A minibinder against a Claviceps cyanovirin-N domain-containing protein

The surface this binder covers on the Claviceps cyanovirin-N domain-containing protein is built mainly from strands and loops, with aromatic side chains set among leucines, glycines and charged residues. Every statement about binding here rests on a computed assessment of a modelled structure, with nothing measured.

Target sequence: MHAISLLAFLLPLVAARNHKQCDCWSFNDPDGWGYNTGLTHYVCNNYYSEKKTALYDDGLGRCLSRNEQIDGDEWQLLCQQAGQNGYHAITADGDIDLSSPKEYRKDVFGHCLK

Starting binder, 87 residues: QSAADKSPGEELTPAESEAVKARVRADPDALRYVQDFARRYRAAEGDLAERNRLAVEFVREMKERFGFSDREGLDLIDAVELGEEFN

In silico complex, binder last:
């Protein structure tokens, strides 16, 4: 029994769970499920930008990690928590605008492109 | 658990994703609609607002016209974005 064998089992699982690009979806009456770029921007900048693990891309409306460092389960939890607890707009400099009113979304999920 | 029973946030397994694509291929009207969506979605590259409008419409239409769940519709959008041609 070698440590290499155990590590080989873990590598595929880590790669399958980590993602390069993710976004948040919300249910918007009356149209249905759609991308929520404001929520995505907030989650990306509040939880990933400071560590430099991911950056928000305005053109795609997604949080991008060149090194595939976004955990899909974590991303979904953060989208849902931010929607439920309330999230602020992001300034032009990429900072959370605490003076902006909070927005809320009860029906949210995380989505990562395969 | 079947793909039809999953909430929108529950990812499909690879086998479930292939079954959804196969279901599209087996229904000529659904296939035509999905191929048309793919053309419009790709033409809207760089236009986030239009891509979002198309995606919302697609999930709704796949559900209302062809009986796909929200999760299945979302999975098909991913397939289109990743280059699926449904041949």

At the start, binder helix 3 runs past target Leu60, Tyr35 and Asp31, while helix 4 crosses target Trp33, Trp25, Phe109, His111 and Leu113. Helix 2 and the binder's N-terminal loop also reach the surface. Each step mutates the current lead, the best design so far.

1. Val59Leu/Gly73Ser gives higher predicted affinity and becomes the current lead. In helix 3, Val59 has no stable contact, whereas the longer leucine reaches target Trp33. Position 73, in helix 4, makes no lasting contact either way. Covering the indole is the likelier explanation, but the two mutations are not tested separately.

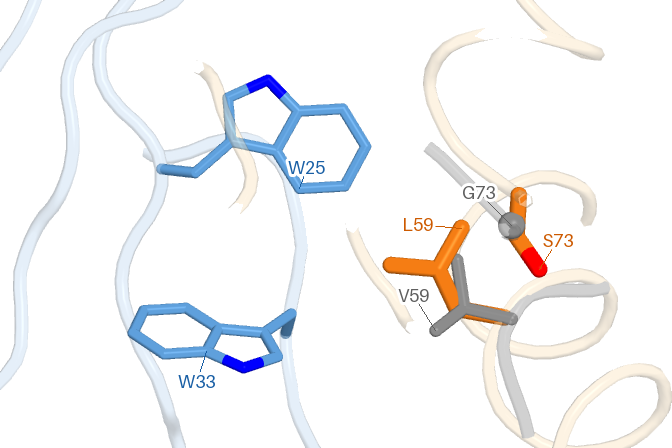
Val59Leu/Gly73Ser with target Trp25 and Trp33; in the close-ups, old side chains are gray, new ones orange and target residues blue. Here and below, any dashes link polar atoms that lie close in one sampled model; the discussion ignores those that don't recur across predictions.

2. With Leu48Asn, predicted affinity is far lower, and the lead stands. This helix 3 leucine rests against target Thr37, Leu60 and Gly61. Asparagine keeps only Leu60, and binder Asn52 loses its hydrogen bond to the target Tyr35 backbone. An amide probably sheds water here without finding a partner to repay the cost.

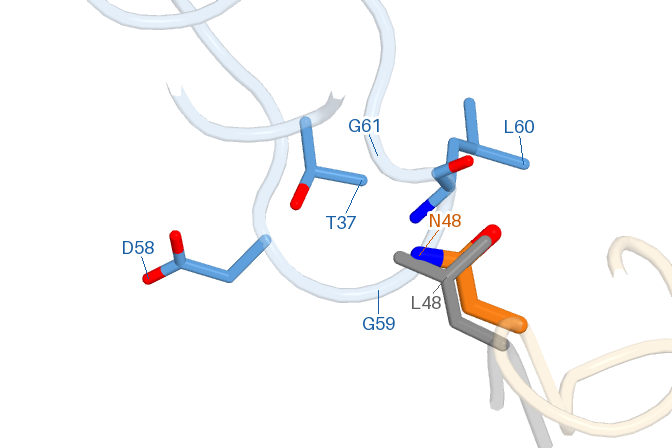
Leu48Asn beside target Thr37 and Asp58 through Gly61.

3. Asp78Ser is far inferior by the score and is dropped. In helix 4, Asp78 hydrogen-bonds to target His111 and lies against both that ring and Leu113. Serine preserves only the bond, so aspartate's bulk or charge seems to matter. New hydrogen bonds from binder Glu11 and Glu81 to target His19 and Tyr35, respectively, do not compensate.

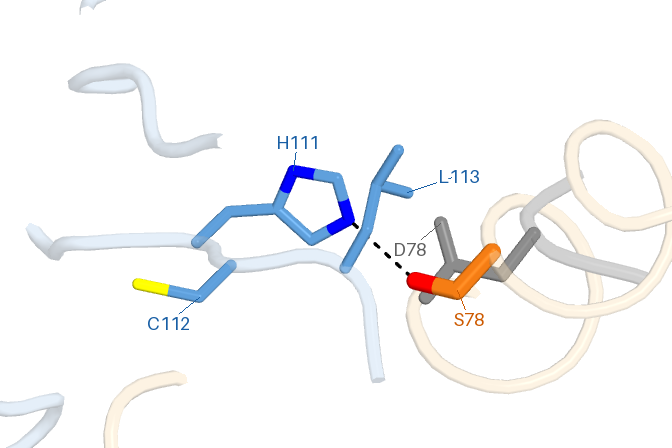
Asp78Ser with target His111, Cys112 and Leu113.

4. Leu48Gly/Ala55Arg is computed to be strongly unfavorable and is not kept. Both sit in helix 3. Glycine merely skims target Asp58 through Gly61. Arginine presses on target Trp25 and Tyr35, which alanine only brushes, and forms a salt bridge with Asp23, but approaches the target's like-charged Arg62. The binder shifts its pose. Lost packing, a looser helix and repulsion could each contribute.

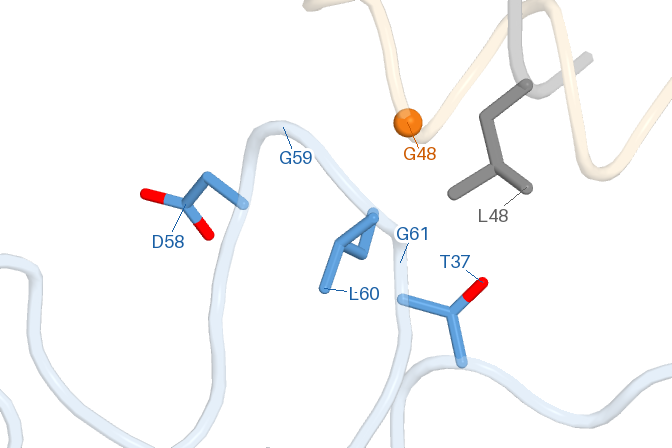
Leu48Gly near target Thr37 and Asp58 through Gly61.

5. Asp70Met/Leu74Ala makes the design much less likely to bind, by the model, so the lead is unchanged. On helix 4, methionine trades the hydrogen bond to target Trp33 for added contact with Phe109. Alanine retains target Trp25 but gives up leucine's contacts with Phe109 and His111. Either loss could be responsible, and binder Asn52's bond to the target backbone also goes.

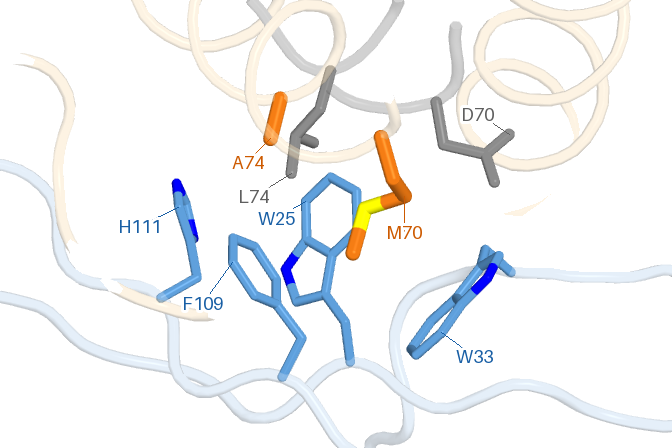
Asp70Met/Leu74Ala with target Trp25, Trp33, Phe109 and His111.

6. For Val56Asn/Leu74Met, predicted affinity is lower, and the pair is discarded. Asn56, in helix 3, keeps valine's contact with target Asp31 and adds hydrogen bonds to the backbone of Asp31 and Trp33. Met74 meets the same target rings as leucine. The contacts do not explain the decline, though desolvating an amide or ordering a flexible methionine might.

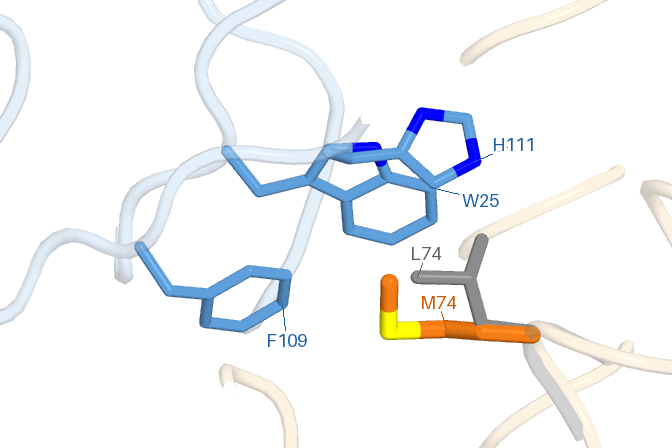
Leu74Met among target Trp25, Phe109 and His111.

7. Asp70Ser/Asp78Glu is far inferior by the score and is set aside. In the lead, these aspartates hydrogen-bond to target Trp33 and His111. The variant cannot be placed reliably, so its contacts are unknown. Shortening one side chain and lengthening the other may spoil the spacing of helix 4's polar groups.

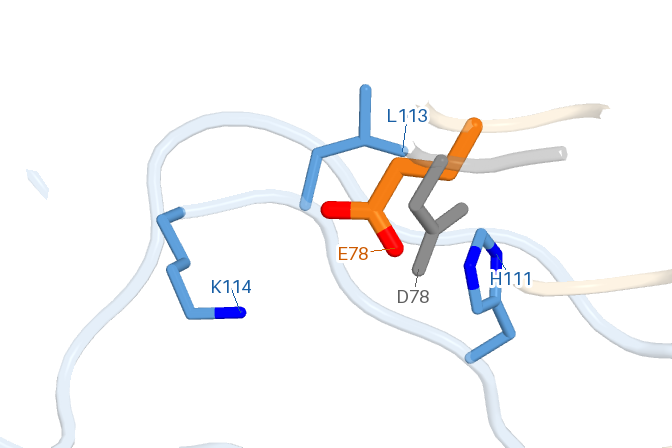
Asp78Glu with target His111, Leu113 and Lys114.

8. Gly9Lys/Tyr41Pro/Ile77Val has much lower predicted affinity and goes no further. In the loop, Lys9 turns glycine's glancing approach into contact with target Gln76 and Phe109, while position 77 in helix 4 stays marginal. Proline removes Tyr41's hydrogen bond to target Tyr35, and binder Asp70 loses its bond to Trp33. Distortion of helix 2 by proline is a plausible cause, though not an isolated one.

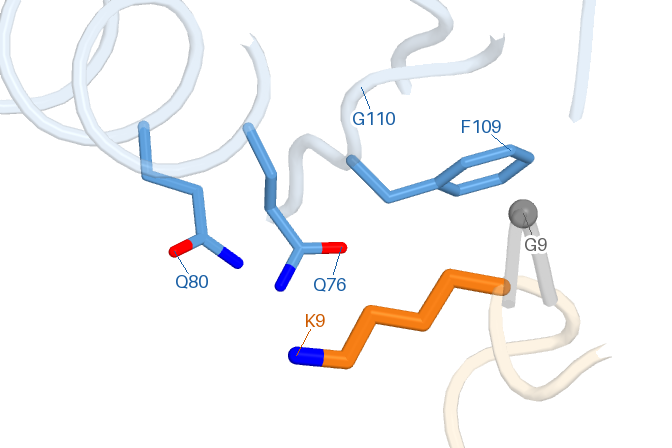
Gly9Lys beside target Gln76, Gln80, Phe109 and Gly110.

9. Pro8Ile/Arg60Phe/Asp70Tyr is much less likely to bind, by the model, and the lead stays. In the lead, Pro8 lies against target Trp33 and Phe109, Asp70 bonds to Trp33, and Arg60 in helix 3 grazes target Asp31. No trustworthy arrangement emerges for the variant, so crowding around Trp33 is only a guess.

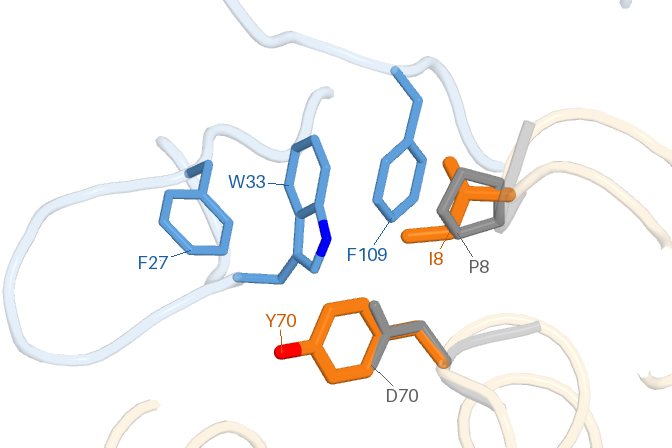
Pro8Ile/Asp70Tyr, with the variant superimposed on the earlier design's pose, near target Phe27, Trp33 and Phe109.

10. Asn52His/Arg60Lys leaves predicted affinity about the same and is not adopted. In helix 3, histidine stays against target Tyr35 but lacks asparagine's backbone hydrogen bond, and binder Tyr41 loses its bond too. Lys60 gains a salt bridge with target Asp31. The gains and losses may simply cancel.

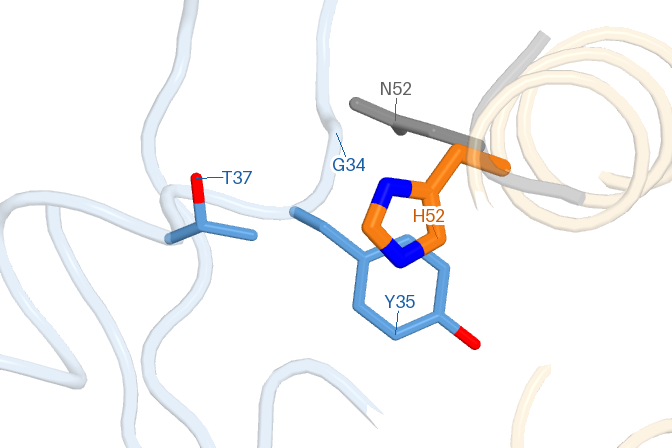
Asn52His with target Gly34, Tyr35 and Thr37.

11. Gly9Asn/Leu48Met is level with the lead by the score and does not replace it. Asn9 adds hydrogen bonds to target Gln76 and the Gly110 backbone. Methionine, nonpolar like leucine, keeps the old contacts and extends to target Tyr35. Binder Asp70 loses its bond to target Trp33, which may offset these additions.

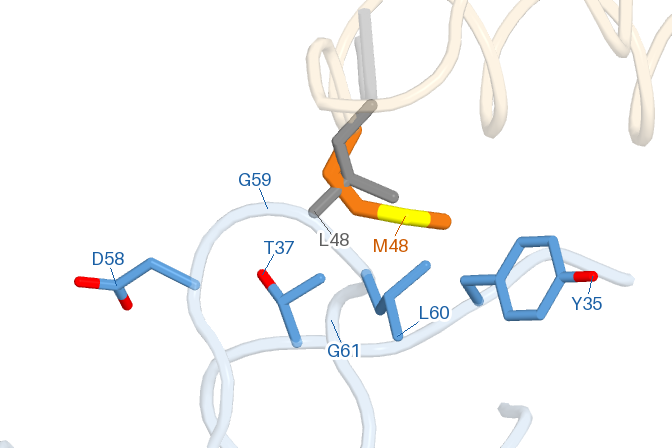
Leu48Met beside target Tyr35, Thr37 and Asp58 through Gly61.

12. Ala26Gly is computed to be roughly neutral, and the lead keeps alanine. Neither residue at this helix 1 position engages the target. Glycine usually weakens a helix, but no such cost is apparent here.

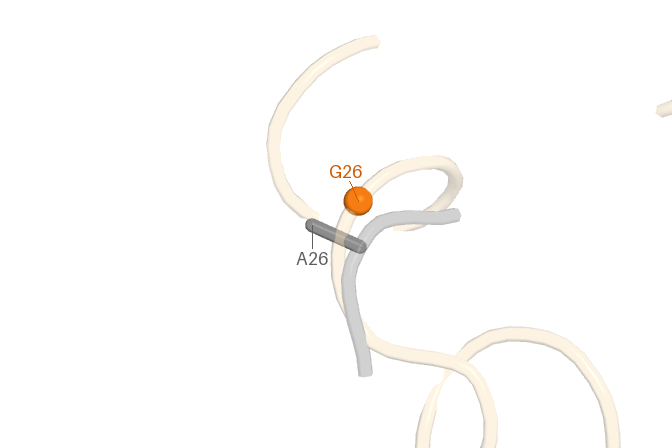
Ala26Gly, with no target residue near enough to draw.

13. With Leu48Ala, predicted affinity is essentially unchanged, and leucine stays. The side-chain contacts with target Thr37, Leu60 and Gly61 vanish, but the backbones of binder Asp47 and Ala48 now hydrogen-bond to that of target Gly59. Bulk is evidently dispensable. Leucine, methionine and alanine are all nonpolar and good helix formers, which may be what separates them from asparagine and glycine.

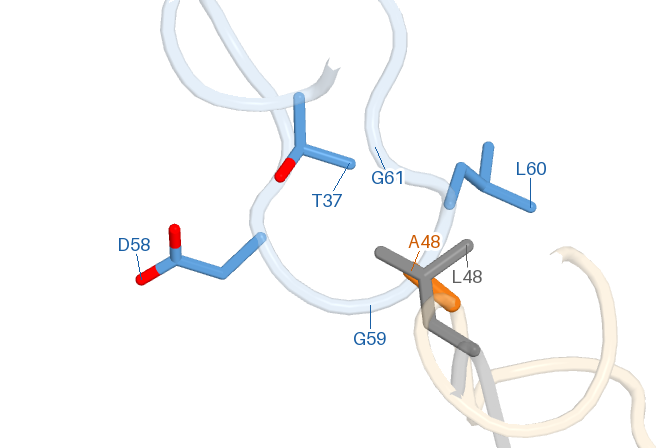
Leu48Ala near target Thr37 and Asp58 through Gly61.

14. Lys21Ala/Arg40Gln/Tyr41Phe is superior by the score, and all three mutations enter the current lead. Positions 21 and 40, in helices 1 and 2, have no persistent target contact. Phe41 gives up the hydrogen bond to target Tyr35 and only brushes it, while binder Asp75 gains a salt bridge to target Lys114. That bridge or the removal of two positive charges may help, but the contacts single out no mutation.

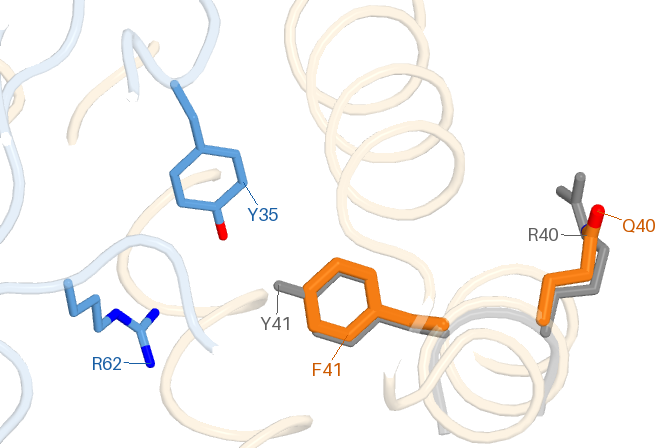
Arg40Gln/Tyr41Phe with target Tyr35 and Arg62.

15. Phe41Met/Leu59Asn/Leu74Ile is computed to be unfavorable and is dropped. Position 41 remains peripheral. Asn59 exchanges nonpolar contact with target Trp33 for a bond to its backbone, and Ile74 loses target His111. The salt bridge to Lys114 disappears, as does a hydrogen bond from binder Ser7 to target Gln76. Poorer cover of the target's rings is one reasonable reading.

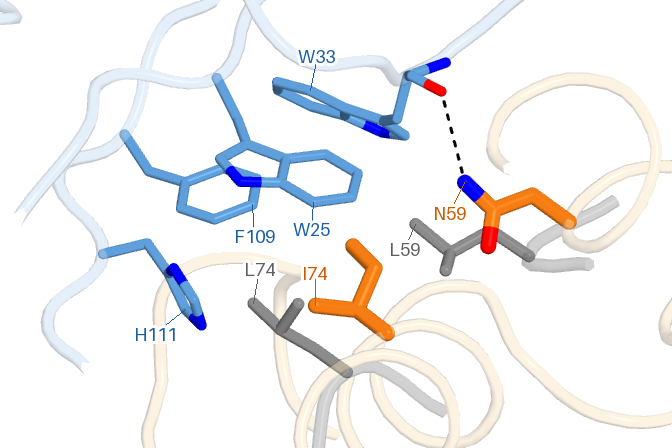
Leu59Asn/Leu74Ile with target Trp25, Trp33, Phe109 and His111.

16. Pro8Leu/Leu82Asp brings far lower predicted affinity, and the lead holds. Leu8 touches target Trp33 as well as Phe109, but lacks proline's rigidity. In helix 4, Leu82 lies against target Leu113 and Lys114, whereas aspartate holds neither, and binder Asp78 also leaves Leu113. Uncovering that leucine probably hurts, although a looser loop may share the blame.

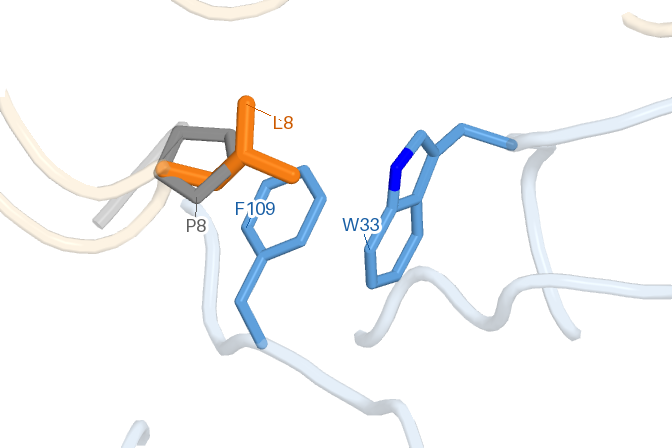
Pro8Leu beside target Trp33 and Phe109.

17. Leu74Val is more likely to bind, by the model, and is carried forward. Valine keeps target Phe109 and His111 while releasing Trp25, so no added contact accounts for the gain. A compact branched side chain may fit these rings more comfortably than leucine or methionine. Alanine and isoleucine both miss His111, though each comes with other mutations.

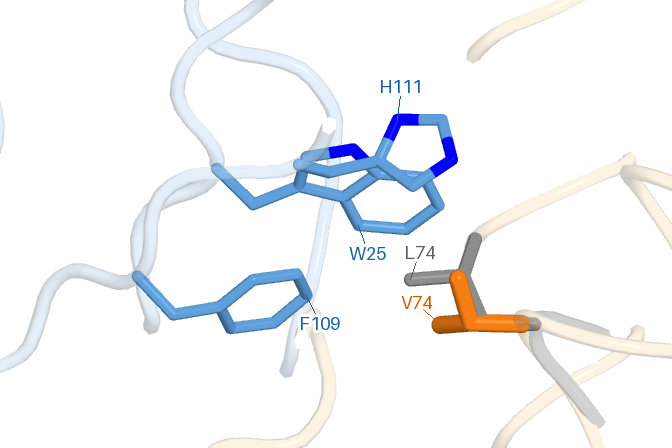
Leu74Val among target Trp25, Phe109 and His111.

18. Ser7Phe/Glu81Ala is inferior by the score and is not retained. In the loop, Ser7's hydrogen bond to target Gln76 gives way to a faint touch from phenylalanine. In helix 4, alanine removes Glu81's salt bridge with target Arg62. Either polar pairing, or both, may account for the decline.

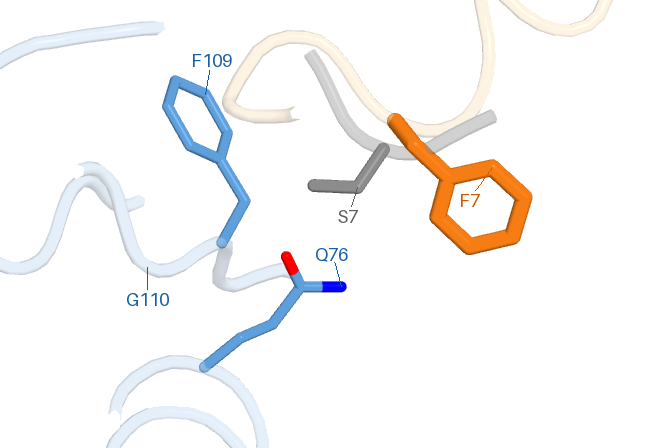
Ser7Phe with target Gln76, Phe109 and Gly110.

The best design overall is the lead from step 17, carrying Lys21Ala/Arg40Gln/Tyr41Phe/Val59Leu/Gly73Ser/Leu74Val. Its predicted affinity is far higher than that of the starting binder, and its interface is modelled with confidence.

Final binder: QSAADKSPGEELTPAESEAVAARVRADPDALRYVQDFARQFRAAEGDLAERNRLAVEFLREMKERFGFSDRESVDLIDAVELGEEFN

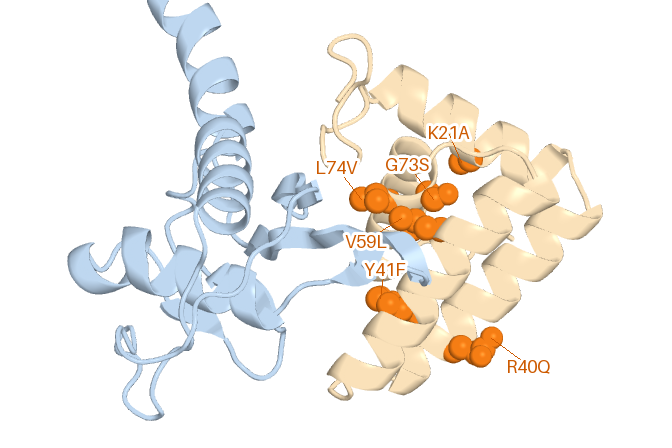
The whole final complex, with the target pale blue, the binder pale orange and side chains that differ from the start as orange spheres.

For this target, the predictions favor modest nonpolar side chains over the exposed rings: binder Leu59 on target Trp25 and Trp33, Ala55 on Trp25 and Tyr35, Val74 on Phe109 and His111, and Pro8 on Trp33 and Phe109. Binder Leu82 covers target Leu113, and position 48 accepts leucine, methionine or alanine beside the target's Gly59 loop.

They also favor keeping the surrounding polar pairs: binder Asp78 with target His111, Asp70 with Trp33, Glu81 with Arg62, and Ser7 with Gln76. The hydrogen bond from binder position 41 appears dispensable. Evidence is most direct at positions 48, 74 and 78, where single mutations are tested, while the other preferences are inferred from combinations.

The predictions argue against asparagine at binder position 48 and serine at 78. With less certainty, they disfavor proline or glycine at helical interface positions, arginine at 55, polar residues at 59 or 82, and replacing Asp70. Extra contacts alone do not reliably raise predicted affinity, and the fit around the target's aromatic side chains seems to matter more.